User: The target is a bacterial JAB domain-containing protein.

Target sequence: MSKRLHQQIAKLALEASPEEVCGVVQEGKAIRCENKASEPTQAFLIDAETYLKYVPDTIFHSHPFGVYGFSEHDIAVAANMDLISYVYVVETDTLEKWSAEKGIEVFNKVLNR

Starting minibinder sequence: GPSGRAGFFIKPPEDPEDLNDPSKFTAKVQVFDAATGRFLTFEELPEEEREELLKAIEAFVARRRQ

Computed backbone of the complex, before any changes:
């Protein structure tokens, strides 16, 4: 699951770069959502209508440049909303997962080979 | 992301009966404000954002009733 999800999120992130991609994960599939942030190269935002359409337990976003992993703000959002969150770092091809149960888990610190 | 308002999330009420009452969603809605590092309540949102949230909640409730 994580390798297939990693590949899906990576593809979406590369297509969105230099903007952050964002979306939800449902049944192991990454579903891209429109990034409604006013500064989409620096942030992501999923609007209320889109969020309610999916009612997700898992979200994802990407950092195209300069930010390596979760910020404290990313974690605060996921924790407060009872979400599992993935962040994809484009520069290192790294996927990280955060959950309240396990904290941060890193799947690929370098290229996944 | 590192700036601005990093995410916008609505949390539906946990009680299934409340899913048919739009006013119960507004009590559960939280918007994270990255500039201040805290979540805003529905009442703290600008009027335009409150209206957008209400429309989204009403559309969700309407879809459930179909």
């Amino acid at each position: 699951m994580s390798k297939r999800l990693h590949q899906q999120i990576a593809k979406l992130a590369l297509e969105a770069s230099p903007e952050e991609v964002c979306g939800v994960v449902q049944e192991g599939k990454a579903i891209r959502c429109e990034n409604k942030a006013s500064e989409p190269t620096q942030a992501f935002l999923i609007d209320a209508e889109t969020y309610l359409k999916y009612v997700p337990d898992t979200i994802f976003h990407s950092h195209p440049f300069g930010v390596y992993g979760f910020s404290e703000h990313d974690i605060a959002v996921a924790a407060n909303m009872d979400l599992i969150s993935y962040v994809y770092v484009v520069e290192t091809d790294t996927l990280e997962k955060w959950s309240a149960e396990k904290g941060i888990e890193v799947f690929n610190k370098v290229l996944n080979r | 992301g590192p700036s601005g308002r990093a995410g916008f999330f609505i949390k539906p009420p946990e009680d299934p009966e409340d899913l048919n009452d739009p006013s119960k969603f507004t009590a559960k809605v939280q918007v994270f404000d990255a500039a201040t590092g805290r979540f805003l309540t529905f009442e703290e949102l600008p009027e335009e954002e409150r209206e957008e949230l209400l429309k989204a909640i009403e559309a969700f409730v309407a879809r459930r009733r179909q």

All structures and binding outcomes here are computed, not measured.

Do the binder mutations p.Phe39Asn and p.Ala56Asn together weaken the interaction?

Reply: Yes, they are predicted to weaken it. They make binder strand 3 and helix 3 more polar, but neither design can be placed reliably on the target, so contacts offer no explanation. The starting design remains the reference, the best so far, on which each new design is built.

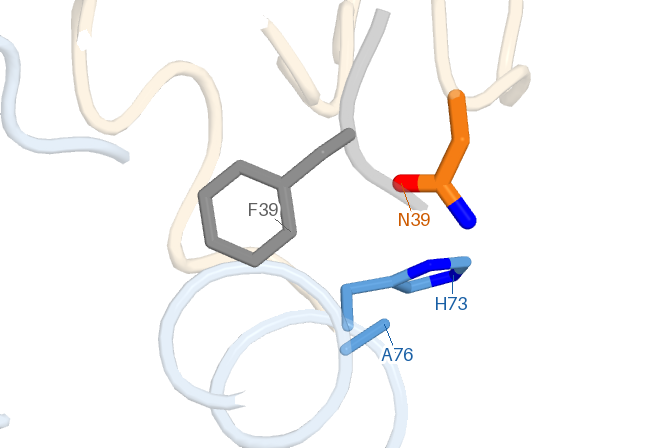
Mutation p.Phe39Asn near target His73 and Ala76, with the old binder overlaid on the new pose, the old side chain gray, the new orange and target residues blue. Here and below, any dashes link polar atoms that lie close in one sampled model; the text goes by what most predictions agree on, which may be fewer bonds.

User: Does the p.Val29Ala variant bind more tightly than the reference?

Reply: Yes, it is predicted to bind more tightly, and it becomes the reference. Binder Ala29, in a loop, has no lasting target contact, so the smaller side chain may help indirectly.

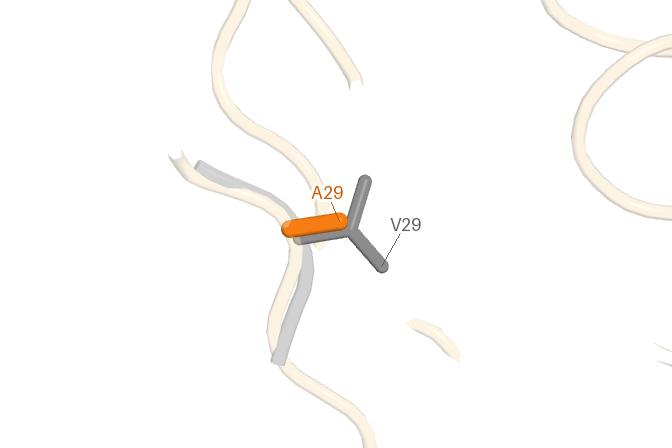
Mutation p.Val29Ala, with no target residue close enough to draw.

User: Tell me plainly whether p.Ala6Leu with p.Gln30Asn helps or harms binding.

Reply: It harms predicted binding. In the reference, binder loop residue Ala6 grazes target Leu45 and Ile46, and binder Gln30 in strand 2 hydrogen-bonds to target Asn80. The variant has no dependable placement. Leucine may crowd, or the shorter asparagine may fall short of its partner.

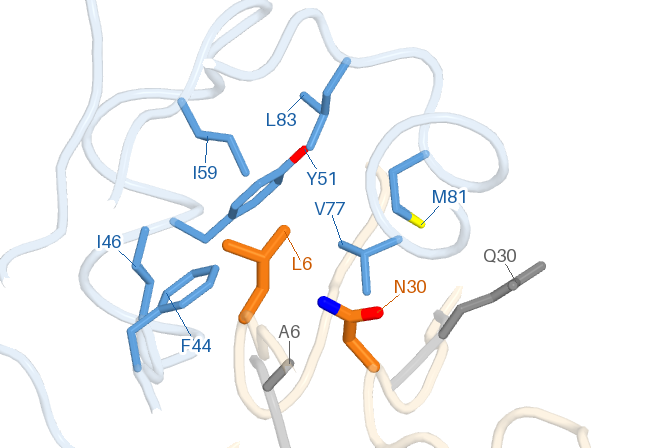
Mutations p.Ala6Leu and p.Gln30Asn overlaid on the earlier pose, with target Phe44, Ile46, Tyr51 and Met81.

User: Compared with the reference, does p.Ala56Tyr improve binding?

Reply: No, predicted binding declines. Binder Ala56 in helix 3 rests against target Ala48 and Glu49, and with tyrosine the binding mode becomes uncertain. There is probably too little room for a ring.

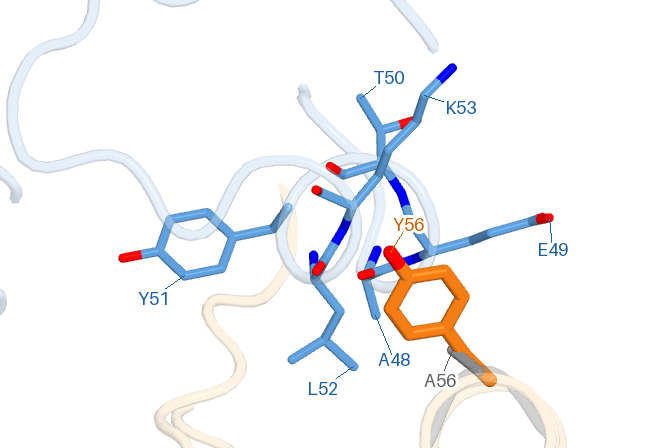
Mutation p.Ala56Tyr overlaid on the earlier pose, with target Ala48 through Lys53.

User: State whether p.Phe39Tyr with p.Phe60Tyr is favourable or unfavourable.

Reply: Neither; it is predicted to be neutral and is not kept. Binder Phe39 touches target Ala76, Val77 and Asn80, whereas Tyr39 concentrates on Asn80 and hydrogen-bonds to it. Binder Tyr60 in helix 3 keeps target Leu52 and adds Val55. The pose shifts, with gains and losses elsewhere that may cancel.

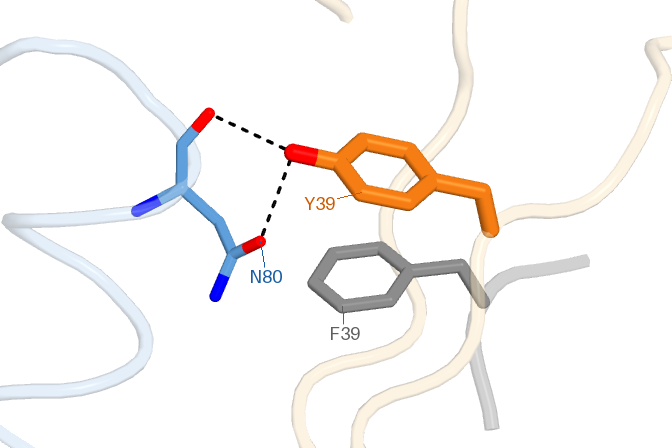
Mutation p.Phe39Tyr beside target Asn80, with the old binder overlaid on the new pose.

User: Does p.Leu53Gln weaken the interaction?

Reply: No, the modelled interaction is essentially unaffected, and the reference stands. Binder Leu53 in helix 3 only brushes target Ala48. Glutamine lies against it and hydrogen-bonds to its backbone, perhaps just repaying the cost of shedding water.

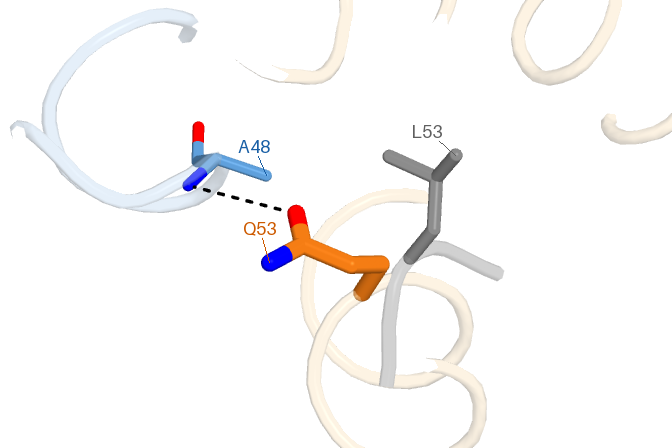
Mutation p.Leu53Gln beside target Ala48.

User: Does the design with p.Ile57Trp and p.Phe60Trp bind more tightly?

Reply: No; predicted binding is far weaker. From binder helix 3, Phe60 leans on target Leu52, which binder Ile57 just reaches. With both tryptophans, no convincing arrangement emerges, suggesting too much bulk at one or both sites.

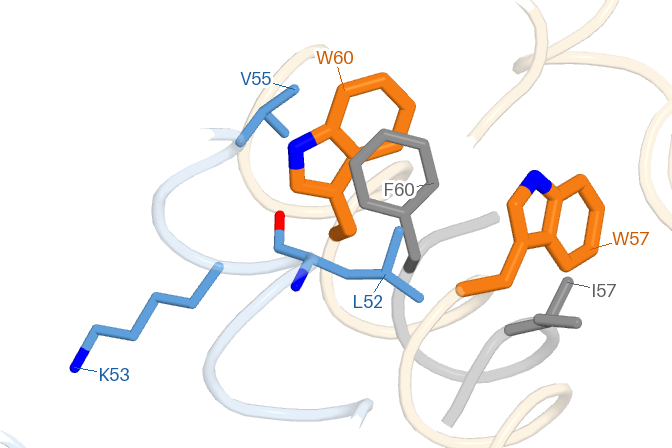
Mutations p.Ile57Trp and p.Phe60Trp with target Leu52, Lys53 and Val55.

User: Tell me whether p.Phe8Arg with p.Phe32Val helps or harms.

Reply: It harms computed binding. Binder loop residue Phe8 covers target Ala48, while binder Phe32 in strand 2 meets target His73 and Val77. The variant cannot be positioned reliably. Lost nonpolar packing is a plausible cause, though neither mutation is isolated.

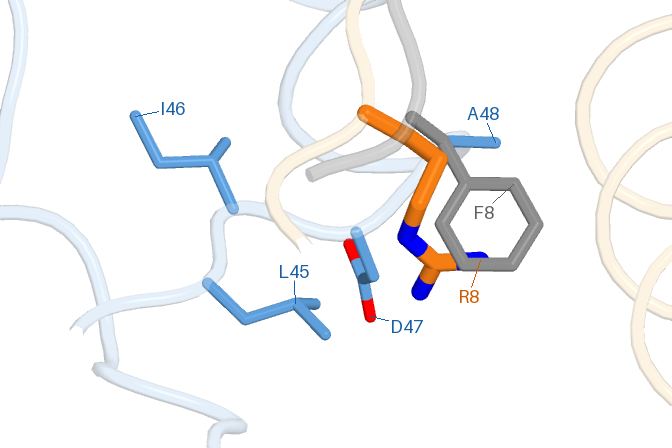
Mutation p.Phe8Arg overlaid on the earlier pose, with target Leu45 through Ala48.

User: Against the reference, does the p.Ala35Arg version show improved binding?

Reply: Yes, predicted binding improves, and the mutation is kept. Binder loop residue Ala35 has no stable contact, and arginine only skims target His73. The benefit may come from a shifted pose: binder Lys11 hydrogen-bonds to the target Asn80 backbone, and binder Phe32 trades target His73 for Asn80 and Met81, although some other packing is lost.

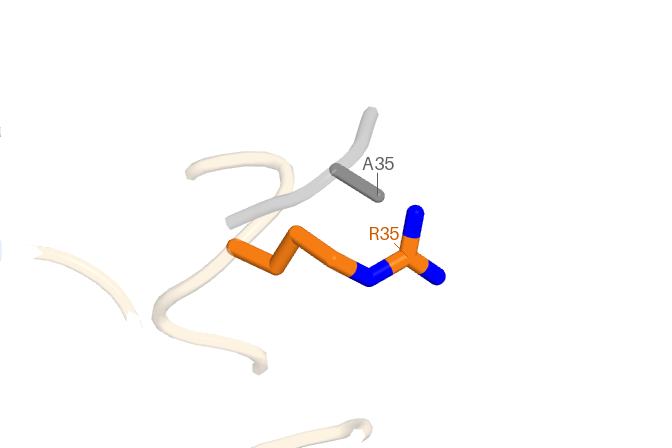
Mutation p.Ala35Arg, with the old binder overlaid on the new pose and no target residue near enough to draw.

User: Is p.Phe9Tyr with p.Glu43Asp favourable or unfavourable?

Reply: Favourable in the prediction, so both enter the reference. In binder strand 1, Tyr9 keeps phenylalanine's contacts with target Leu45, Val77 and Met81 but loses Tyr51. Binder loop position 43 has no persistent contact either way. The contacts do not explain the gain, and neither mutation alone can be credited.

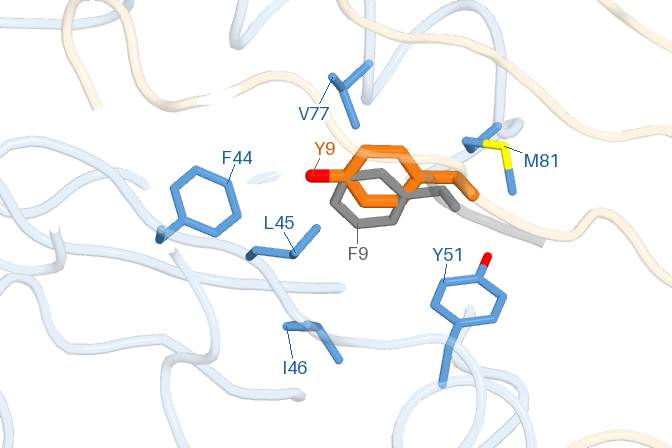
Mutation p.Phe9Tyr with target Leu45, Tyr51, Val77 and Met81.

User: Does p.Ala34Pro weaken the interaction?

Reply: Yes, it greatly weakens the predicted interaction. Binder Ala34 sits against target His73; proline loses that contact, and the pose moves. Its constrained backbone may reshape this binder loop.

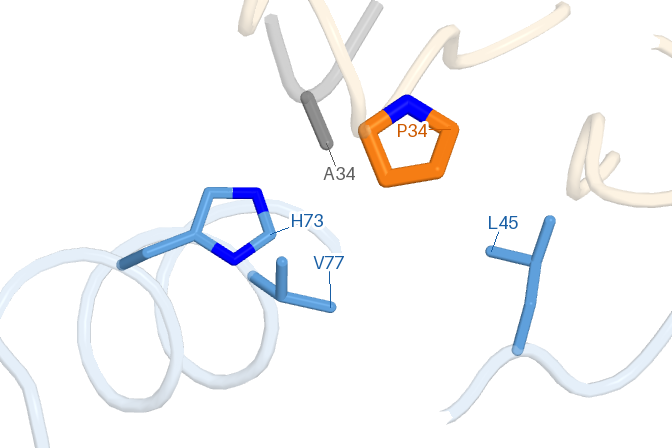
Mutation p.Ala34Pro with target Leu45, His73 and Val77.

User: Does the p.Pro12Leu variant bind more tightly than the reference?

Reply: No; modelled binding is weaker. Binder loop residue Pro12 lightly touches target Leu52, whereas leucine settles against target Val55. That exchange does not account for the decline.

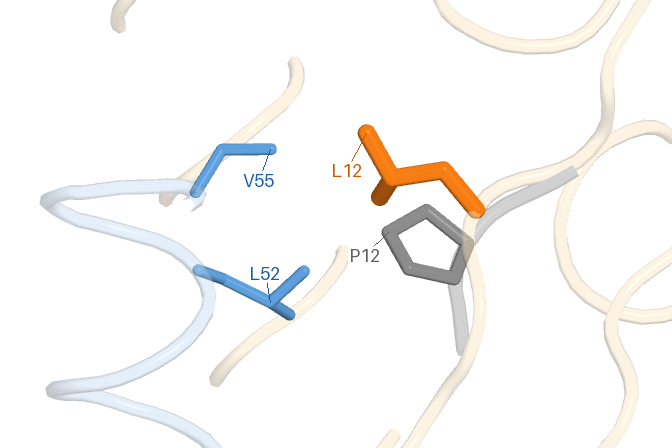
Mutation p.Pro12Leu with target Leu52 and Val55.

User: Plainly, does p.Tyr9Lys with p.Ala56Met help or harm?

Reply: It severely harms predicted binding, and the placement becomes unreliable. Binder Tyr9 lies among target Leu45, Val77 and Met81, a nonpolar setting likely to disfavour lysine's charge. Methionine at binder position 56 may also crowd target Ala48 and Glu49.

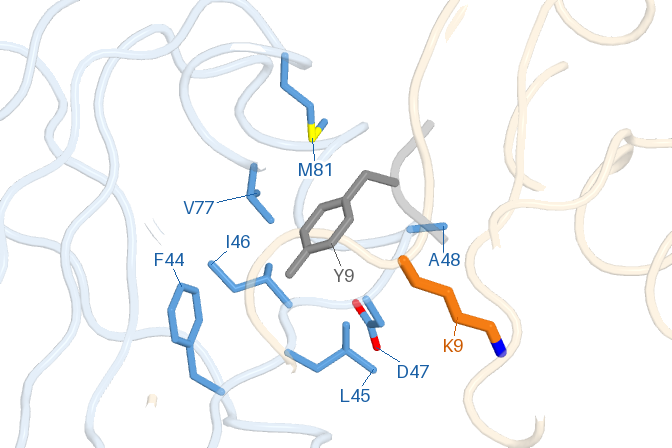
Mutation p.Tyr9Lys with target Phe44, Leu45, Val77 and Met81.

User: Compared with the reference, does p.Tyr9Phe with p.Pro12Leu improve binding?

Reply: Yes, predicted binding improves greatly, making this the reference. Binder Phe9 leaves target Leu45, keeps Val77 and Met81, and gains Phe44, Tyr51, Ile59 and Leu83. Binder Leu12 meets target Val55. Binder Phe8 gains a backbone-to-backbone hydrogen bond with target Ile46 and packing against Asp47 and Ala48, while binder Lys11 loses its contacts with target Asn80, Met81 and Asp82.

Since p.Pro12Leu alone does worse, restoring phenylalanine makes the difference here, perhaps because a ring without a hydroxyl buries more easily. This may depend on binder Leu12 or Asp43, as tyrosine is part of an earlier gain.

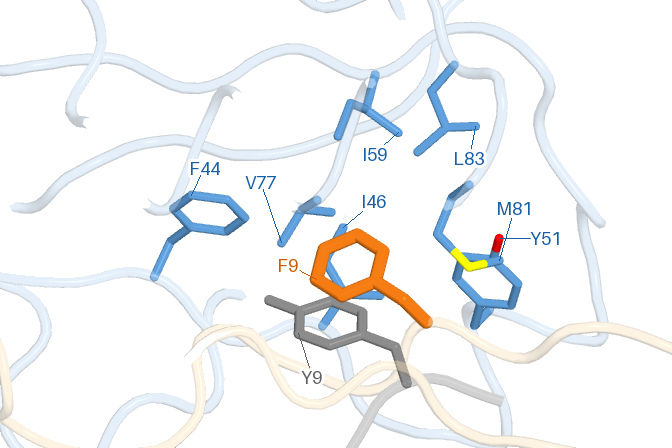
Mutation p.Tyr9Phe with target Phe44, Tyr51, Ile59, Val77, Met81 and Leu83.

User: State whether p.Gly1Leu with p.Phe8Val is favourable or unfavourable.

Reply: Unfavourable, as modelled. Binder position 1 has no steady partner before or after. Binder Val8 retains the backbone bond to target Ile46 and contact with Asp47 and Ala48, but binder Glu52 loses its hydrogen bond and packing with target Ala48. That loss may matter, and either mutation could cause it.

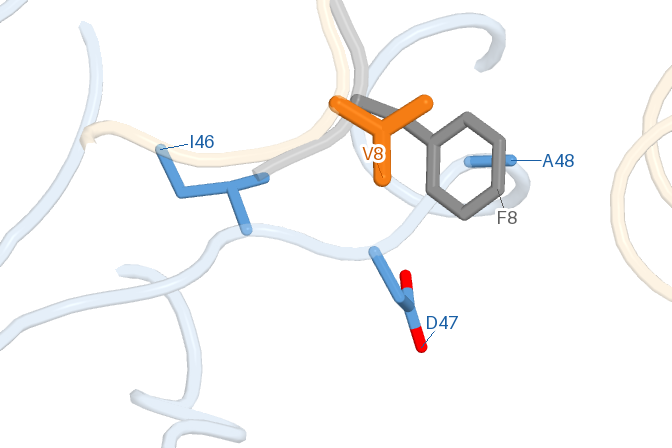
Mutation p.Phe8Val with target Ile46, Asp47 and Ala48.

User: Do p.Phe8Met and p.Ala34Val together weaken the interaction?

Reply: No, the predicted interaction is essentially unaffected, and neither is kept. Binder Met8 preserves phenylalanine's backbone bond and packing, so a long nonpolar chain may suffice. Binder Val34 keeps target His73 and adds Val77.

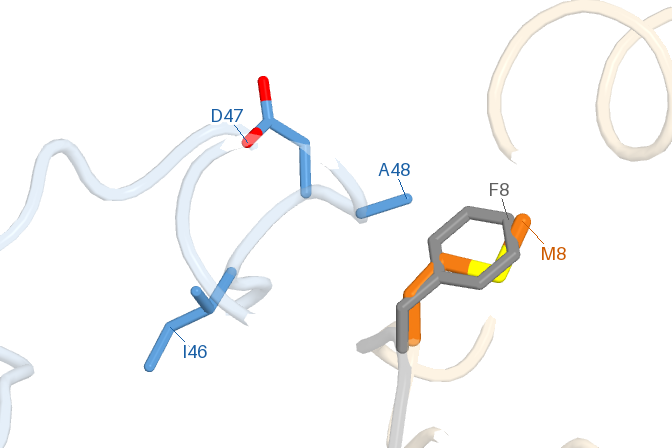
Mutation p.Phe8Met with target Ile46, Asp47 and Ala48.

User: Does the p.Arg35Lys variant bind more tightly?

Reply: No, computed binding is essentially unchanged, so binder Arg35 stays. Both side chains are long and positive and only graze target His73, which may make them interchangeable.

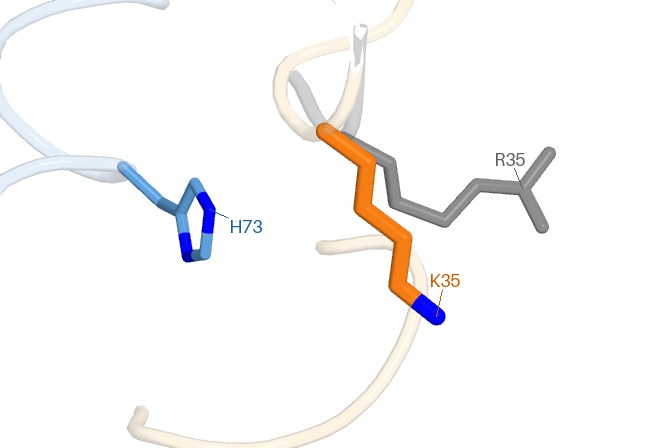
Mutation p.Arg35Lys beside target His73.

User: Tell me whether p.Phe32Leu helps or harms.

Reply: Neither, really, according to the prediction, so binder Phe32 stays. Leucine keeps target Val77, Asn80 and Met81 but loses Ala76, while binder Leu12 picks up target Leu52. A sizeable nonpolar side chain seems sufficient here.

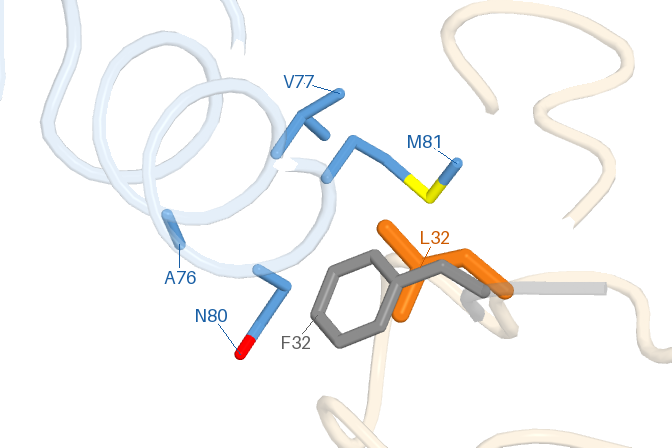
Mutation p.Phe32Leu with target Ala76, Val77, Asn80 and Met81.

User: Relative to the reference, does p.Ile10Trp improve binding?

Reply: No, predicted binding declines sharply. Binder Ile10 in strand 1 nestles against target Ala48, Tyr51 and Leu52; tryptophan retains only Leu52. Among other changes, binder Phe8 loses its backbone bond to target Ile46, and binder Phe25 leaves target Leu52. The large ring probably pries these surfaces apart.

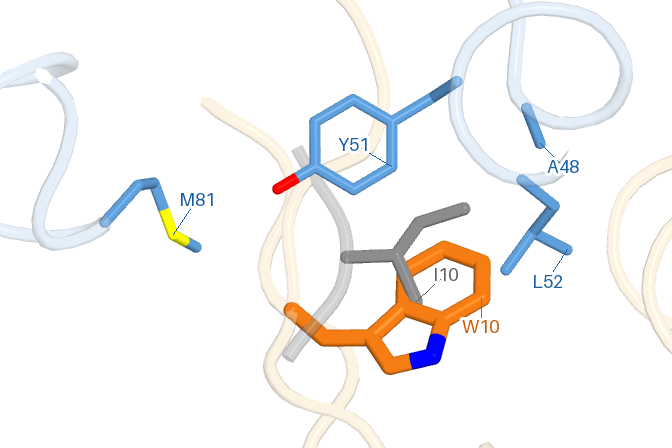
Mutation p.Ile10Trp with target Ala48, Tyr51, Leu52 and Met81.

User: Which design is best overall?

Reply: The one carrying p.Pro12Leu, p.Val29Ala, p.Ala35Arg and p.Glu43Asp, with binder Phe9 restored. It is predicted to bind far better than the start, with a confidently modelled interface.

Final sequence: GPSGRAGFFIKLPEDPEDLNDPSKFTAKAQVFDARTGRFLTFDELPEEEREELLKAIEAFVARRRQ

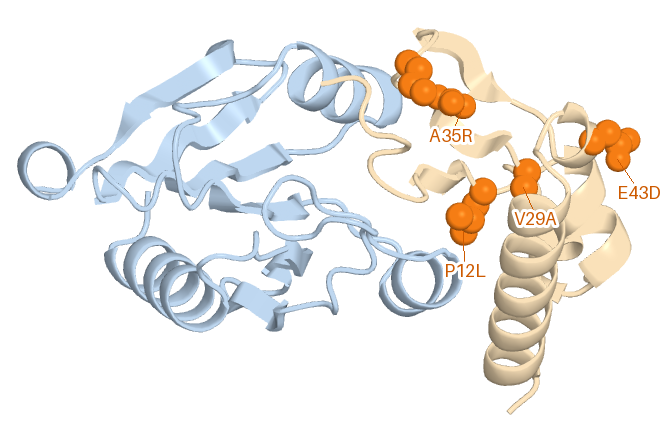
The final complex, with the target pale blue, the binder pale orange and side chains that differ from the start as orange spheres.

User: What does this target want from a binder?

Reply: The predictions favour a closely fitted, mostly nonpolar interface. At its centre, binder Phe9 puts a ring among target Phe44, Tyr51, Ile59, Val77, Met81 and Leu83, and binder Ile10 fits a branched chain against target Ala48, Tyr51 and Leu52. Binder position 8 bonds through its backbone to target Ile46 and appears to accept phenylalanine or methionine.

Along the target helix bearing His73, Val77, Asn80 and Met81, the predictions favour phenylalanine or leucine at binder position 32 and a small nonpolar residue at 34, with Phe39 alongside. The target stretch from Ala48 to Val55 is met by binder Leu12, Phe25, Phe60 and a small Ala56, while binder Glu52 and Arg63 hydrogen-bond to the target backbone. Alanine at binder position 29 and a positive side chain at 35 are also favoured, despite little or no direct contact.

In the binder, the predictions argue against tryptophan at 10, proline at 34, tyrosine at 56, and Leu12 alongside Tyr9. Lysine at 9, arginine or valine at 8, valine at 32 and tryptophans at 57 and 60 also look risky, though that evidence comes only from paired mutations.